The target is a putative cupin superfamily sugar epimerase from Actinomycetes.

Target sequence: MRSDDLIASLDLAPHPEGGCFRRVYTSPLSLGDRAAVTSIYYLMTSAQPEGRLHRNRSDILHYHLEGGPIDYLLLGPDGDLRHERLHADRRDLLVPGGCWKASRLPAGVTYALVAEVVTPGFDFADHEFGTEAALAGSPHLDELRPFLHP

Starting nanobody, numbered sequentially along its chain: QVQLVESGGGLVQTGDSLRLSCAASGRTFSDAVMGWFRQAPGKERELVAAISWNGSSTYYADFAKGRFTISRDNAKNMLYLRMSSLKPEDTAVYYCAALLAEIGPDRAELYNYWGQGTQVTVSS

In silico complex, binder last:
């Protein structure tokens, strides 16, 4: 219910793999062949409470705006897996470029609204989904497997 | 919210060139990744090419590399596909599509808006 109100008030579009989002800002300034920064709203809902594992060349700052907690699984280039939670007591998270990220709403949470700020700005050439092959040899593969893209 | 209209299809001979156009209406064209897809009879839609919102990145299917060029003009809300060295296997309905999500551009099911398509037929 509250998620429907957010979709309407923030003019969010459905994400094809779940949730809703909207591009909020694209900088007219450039950093190389990218916008200097882009940002979105991202609304995750219990209908699809998992974000698939992916990696971006750019840094992504996350800001928790509203709703329940959201969990992130972060696999760095050093192979270290971190678990981070965003909610009222911790509202910001930097995922550096090159880190794998998956996300999840905890059980019983109906939605979470996050702002994501990408710098240099988002481009699909910088985005890669996690696969079994991409994570071959990681000791964390079993934990990450539910988030892999087929 | 976004309407897409393709034009420029037709009957051509093997080796010919053809330029497809897609006119977009709506406020979000300049925020979208744009793609061209094609569908031959009895086949699934397949990506031909995609272009980022500002044109800085392009993606081409293997069969299109070196023969096809995607471009966009955000001031006119136009998307283009220049096709050269056409072959009979390029015969298909060609679709313009818009992708709003921040995701890889290669899967048809990820695209939010679609045109009605324009037929390209390449005779032997």
């Amino acid at each position: 219910m509250r998620s429907d109100d957010l979709i309407a008030s923030l003019d969010l579009a459905p994400h094809p793999e779940g949730g809703c989002f909207r591009r909020v800002y694209t900088s007219p300034l450039s950093l190389g062949d990218r916008a200097a920064v882009t940002s979105i709203y991202y609304l995750m809902t219990s209908a699809q409470p998992e974000g698939r594992l992916h990696r971006n060349r750019s840094d992504i700052l996350h800001y928790h705006l509203e709703g329940g907690p959201i969990d992130y699984l972060l696999l760095g280039p050093d192979g270290d897996l971190r678990h981070e939670r965003l909610h009222a007591d911790r509202r910001d998270l930097l995922v550096p470029g090159g880190c794998w990220k998956a996300s999840r709403l905890p059980a019983g949470v109906t939605y979470a609204l996050v702002a994501e700020v990408v710098t240099p700005g988002f481009d699909f050439a910088d985005h890669e989904f996690g696969t079994e092959a991409a994570l071959a040899g990681s000791p964390h593969l079993d934990e990450l497997r539910p988030f892999l893209h087929p | 919210q976004v309407q897409l209209v393709e034009s420029g299809g037709g009957l051509v001979q093997t080796g010919d060139s053809l330029r497809l156009s897609c006119a977009a209406s709506g406020r979000t064209f300049s925020d979208a990744v744009m793609g061209w897809f094609r569908q031959a009879p009895g086949k699934e839609r397949e990506l031909v090419a995609a272009i980022s919102w500002n044109g800085s990145s392009t993606y081409y299917a293997d069969f299109a590399k070196g023969r096809f060029t995607i471009s966009r003009d955000n001031a006119k809300n136009m998307l283009y596909l220049r096709m050269s060295s056409l072959k009979p296997e390029d015969t298909a309905v060609y679709y313009c599509a818009a992708l709003l999500a921040e995701i890889g551009p290669d899967r048809a099911e990820l695209y939010n808006y679609w045109g009605q398509g324009t037929q390209v037929t390449v005779s032997s």

All structures and outcomes here are computed predictions, and none has been confirmed by experiment.

What happens if the binder takes D31N and R107L? The variant ranks far lower than its parent, the starting design. R107 in CDR3 hydrogen-bonds to target H149, which a leucine side chain cannot do, while D31 in CDR1 only grazes target T26. The lost bond is a plausible cause, but the variant cannot be placed reliably, so its contacts are unknown.

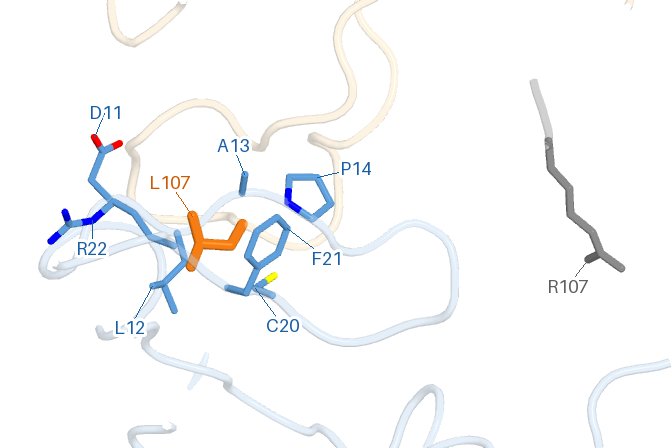
R107L overlaid on the parent's pose near target P14, F21 and R22, with the old side chain gray, the new one orange and target residues blue. Throughout, dashed lines are the polar contacts of just the one model drawn; only those that persist from model to model count as bonds in the text.

How about two arginines, N54R and E102R? Predicted binding is much worse, and the pose becomes uncertain. Binder N54 is peripheral, but E102 in CDR3 forms a salt bridge with target R23 and rests against I40 and F122. Reversing its charge probably turns attraction into repulsion.

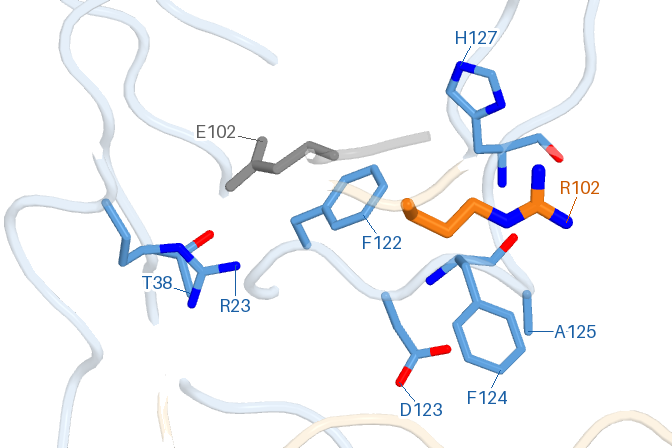
E102R overlaid on the parent's pose, with target R23, F122 and D123.

What do T58I and P105M do? They are predicted to be very harmful, leaving no dependable pose. Binder P105 lies against target F124, which T58 merely brushes. Proline also restricts the backbone, so methionine may cost CDR3 its shape along with that contact.

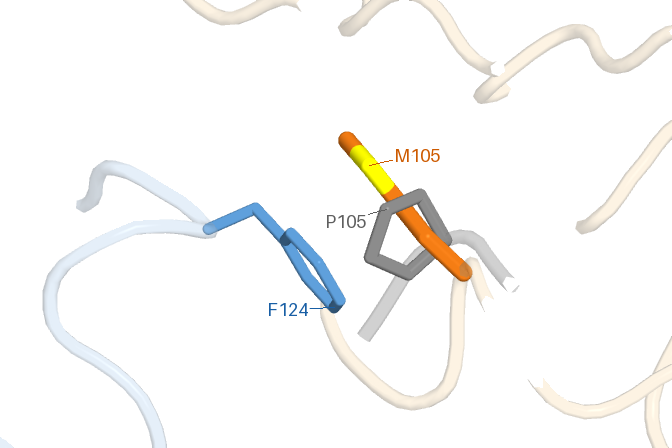
P105M beside target F124.

And the chemically modest pair L100I and E102Q? This variant ranks far lower, with its placement unresolved. Binder L100 has only faint contact with target A13 and F21. Glutamine keeps roughly the shape of E102 but lacks the charge that pairs with target R23, which suggests that the charge matters.

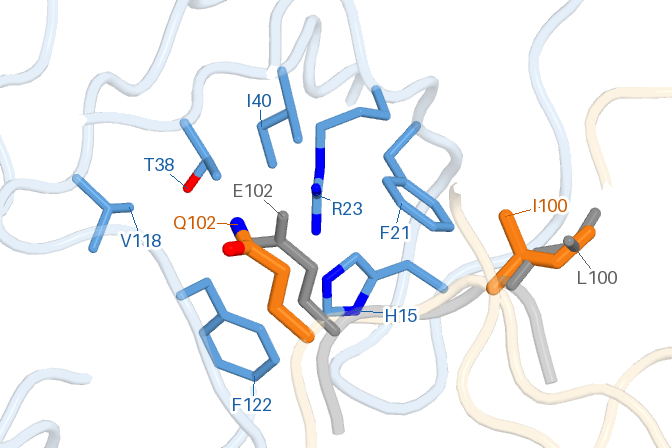
E102Q and L100I with target F21, R23, I40 and F122.

Where do A101F and R107D lead? To a much poorer predicted binder with no settled pose. The small A101 nestles against target H15, P16 and F21, where a phenyl ring may not fit. Aspartate at 107 also gives up arginine's long reach toward target H149, so either edit could be responsible.

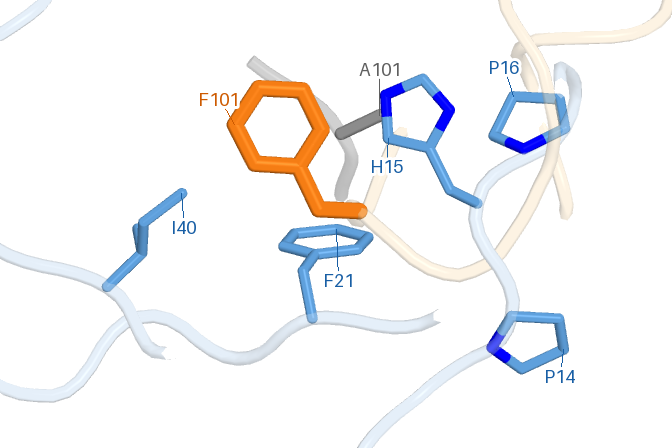
A101F overlaid on the parent's pose, with target H15, P16 and F21.

What if histidine goes in twice, as T58H and R107H? The variant ranks lower. Binder T58 has little contact to lose, whereas R107 bonds to target H149. Histidine can form hydrogen bonds but may be too short here, although the new pose is too uncertain to tell.

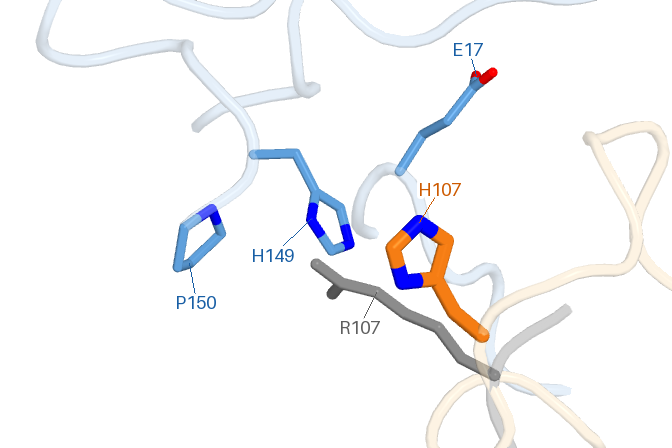
R107H with target E17, H149 and P150.

How does CDR3 respond to L100G and G104K? The modelled interface deteriorates sharply, and no clear pose emerges. Contacts explain little, since L100 only skims target A13 and F21, and G104 only skims F124 and H127. Adding one flexible glycine and removing another may alter the loop's conformation.

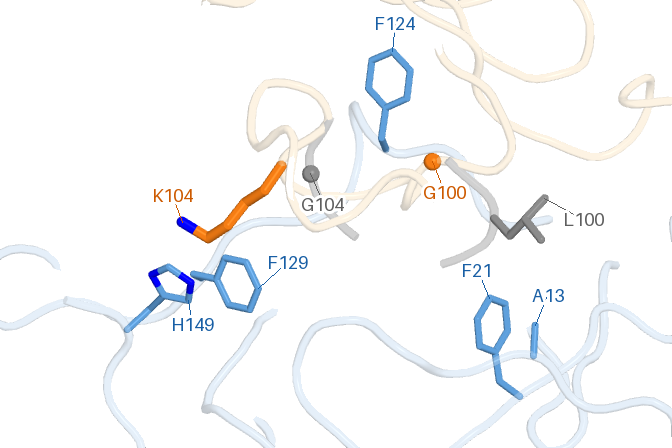
G104K and L100G overlaid on the parent's pose, with target A13, F21 and F124.

What about I51Y and S52G in CDR2? The pair is predicted to be harmless, but brings no gain and is not kept. Glycine loses serine's hydrogen bond to target D123 and most of its contact with F124, and Y51 finds no steady partner. A new hydrogen bond from binder D31 to target T26 may compensate.

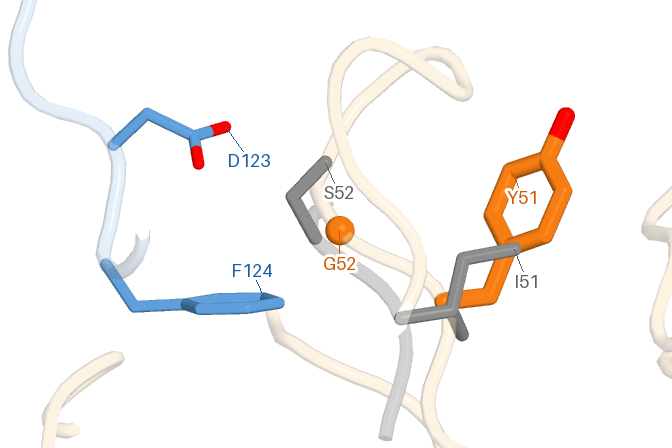
S52G and I51Y with target D123 and F124.

Do S57T and L110I change anything? The variant is predicted to bind worse. In the parent, S57 hydrogen-bonds to target D123 and touches F124, while L110 leans on target P16 and E17. Both replacements branch close to the backbone and might fit awkwardly, but there is no trustworthy pose to check.

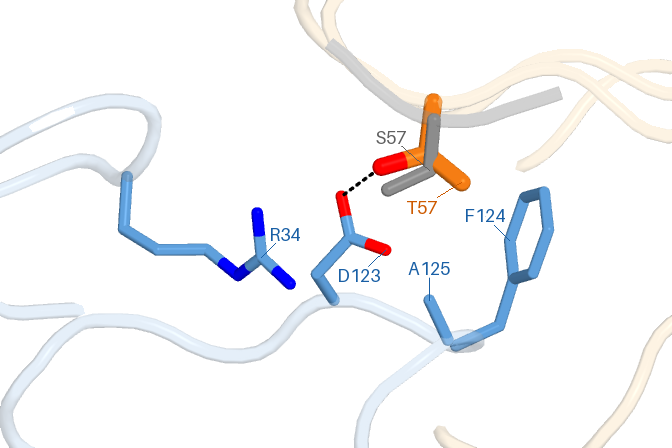
S57T with target R34, D123 and F124.

What follows from W53F and A101K? A far lower rank and an uncertain pose. Phenylalanine shrinks the ring system that meets target T26 and A35. Lysine brings a long, charged chain to alanine's place against target H15, P16 and F21, so crowding is again a reasonable suspicion.

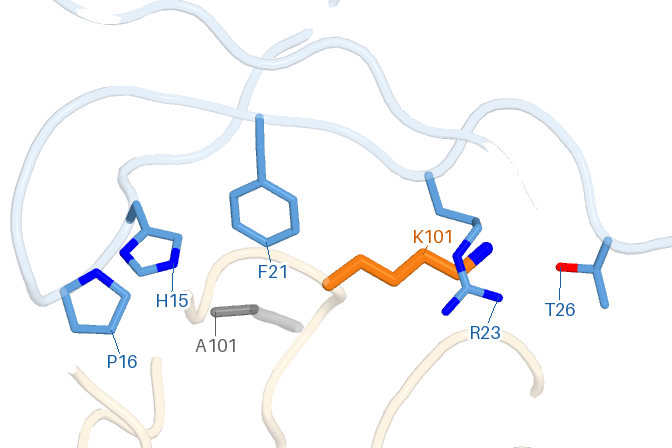
A101K overlaid on the parent's pose, with target H15, P16 and F21.

How do S52N and G104D fare? They are predicted to be very harmful, and the binder cannot be positioned with confidence. S52 bonds to target D123, yet it gave way to glycine earlier without net cost. Perhaps larger side chains crowd this region near target F124, or CDR3 needs glycine's backbone freedom at 104.

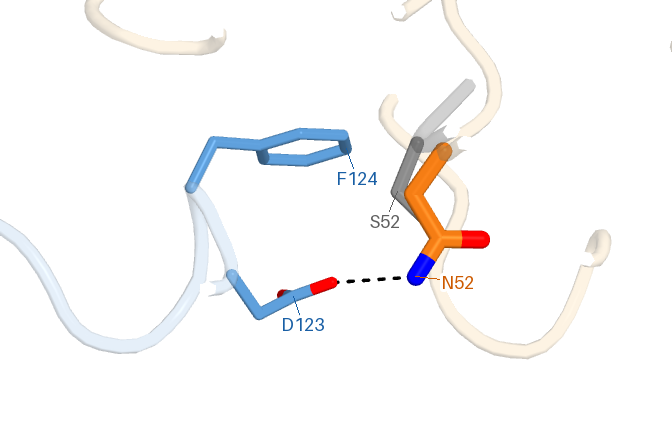
S52N with target D123 and F124.

Suppose two polar residues turn hydrophobic, through S57F and E102V? The result is a much poorer predicted binder, without a reliable pose. Phenylalanine cannot supply serine's hydrogen bond to target D123, and valine cannot form a salt bridge with target R23. Either charged target residue may be left poorly partnered.

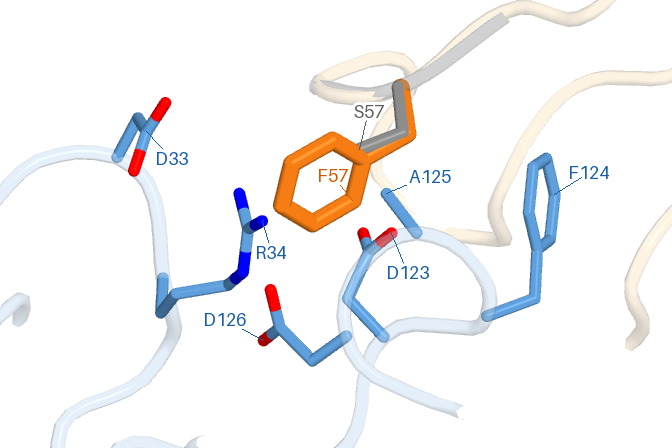
S57F overlaid on the parent's pose, with target D33, D123 and F124.

What comes of W53D and N54S? The variant ranks higher and becomes the parent. Where tryptophan lay against target T26 and A35, D53 forms a salt bridge with target R23, giving that arginine a second acidic partner. S54 stays marginal, just reaching target D33, and binder D31 gains a hydrogen bond to target T26.

The new bridge is the likeliest benefit, though the edits are not tested separately. The gain comes despite two close pairs of like charges: binder D53 with target D123, and binder R27 with target R22.

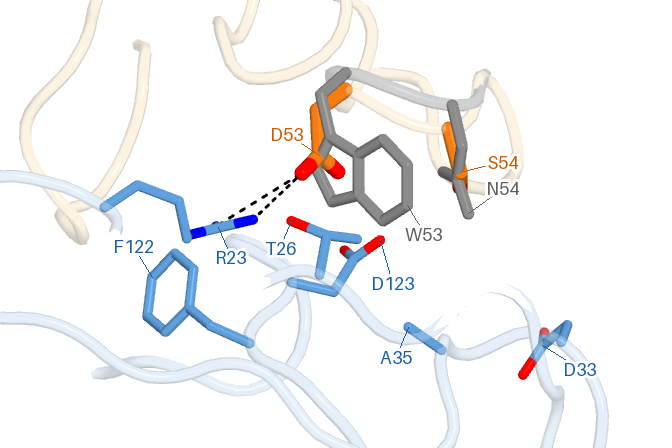
W53D and N54S with target R23, T26, D33 and D123.

On this parent, what do S56N and L110F do? The modelled interface improves, and both edits are carried forward. In the parent L110 contacts only target P16, whereas F110 reaches F129 as well, plausibly because a broad ring suits a surface of proline and phenylalanine. N56 keeps serine's hydrogen bond to the backbone of target D33 but loses the one to D123.

Elsewhere, binder E102 gains contact with target I40, and binder I103 with target P16. Binder R27 no longer sits close to target R22, while binder D31 lets go of target R23 and T26. Neither edit can be credited alone.

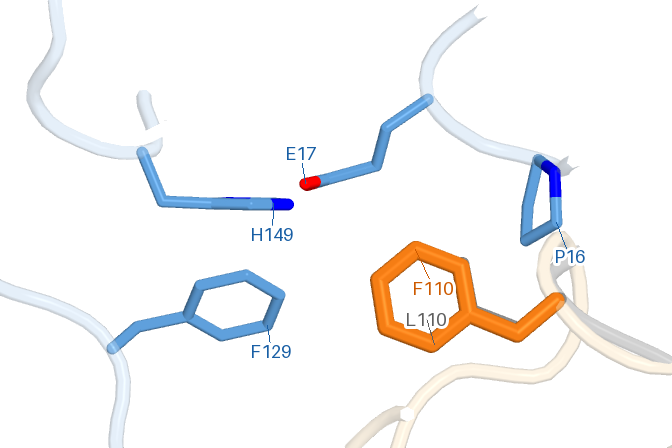
L110F with target P16, E17 and F129.

What is the effect of R107D with F110T? Predicted binding is far worse, and the pose is unresolved. The parent's R107 hydrogen-bonds to target H149 and the backbone of P150, and F110 spans target P16 and F129. The shorter replacements probably cannot maintain these contacts.

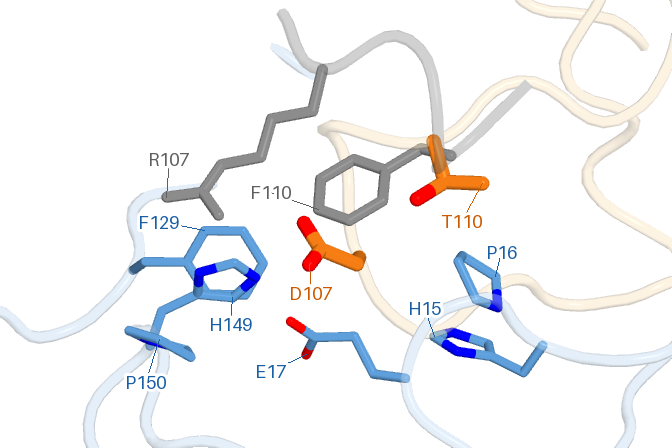
F110T and R107D overlaid on the parent's pose, with target P16, F129, H149 and P150.

What if Y59V and E102D shorten two other side chains? The variant ranks about level with the parent, which is retained. V59 still meets target F124. D102 loses contact with target I40 but keeps F122 and the salt bridge to R23, and binder D31 regains its bond to target T26. At 102, charge seems to matter more than length.

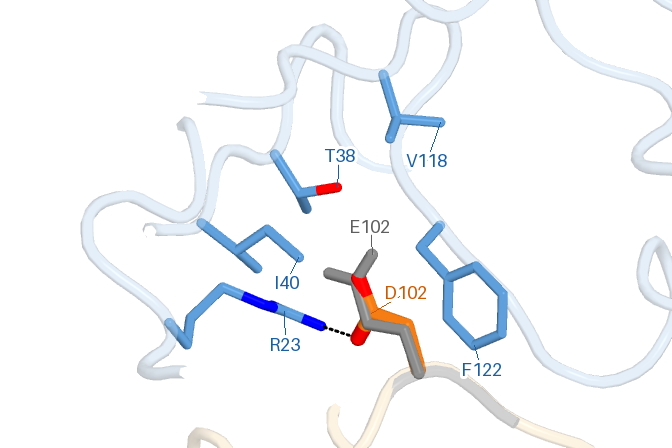
E102D with target R23, I40 and F122.

And S52N together with E102M? The modelled interface deteriorates greatly. N52 still hydrogen-bonds to target D123 and touches F124, while M102 lies against target F122 and D123 with no bridge to R23. Binder I103 trades target E17 for H127, and binder N56 loses its packing against target D33. The missing salt bridge is the most likely cause, although S52N also appeared in an earlier variant that ranked far lower.

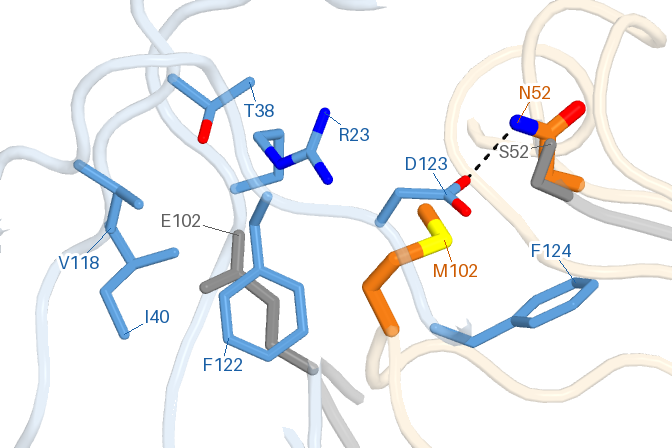
E102M and S52N with target R23, F122, D123 and F124.

The best design overall carries W53D, N54S, S56N and L110F. It ranks far higher than the start, and its interface is predicted with confidence.

Final sequence: QVQLVESGGGLVQTGDSLRLSCAASGRTFSDAVMGWFRQAPGKERELVAAISDSGNSTYYADFAKGRFTISRDNAKNMLYLRMSSLKPEDTAVYYCAALLAEIGPDRAEFYNYWGQGTQVTVSS

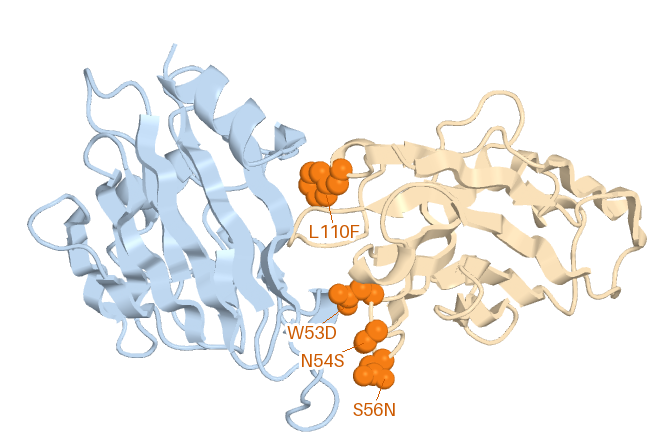
The final complex, with the target pale blue, the binder pale orange and the side chains changed from the start as orange spheres.

So what does this target want from a binder? The predictions chiefly favor acidic partners for target R23: glutamate or aspartate at binder position 102, joined by aspartate at 53. In CDR2 they favor small polar side chains, with S52 and S57 bonding to target D123 and N56 to the backbone of target D33. Binder V33, Y59 and P105 gather around target F124, and valine appears acceptable at 59.

In CDR3, the favored arrangement has a small A101 against target H15, P16 and F21, hydrophobic I103 and F110 across target P16 and F129, and a long hydrogen-bond donor, R107, reaching target H149 and P150. Because the edits all come in pairs, each preference is an inference. With that caution, the predictions argue against removing the negative charge at 102, enlarging 101 or 57, shortening 107, putting threonine or isoleucine at 110, or replacing the loop's G104 and P105.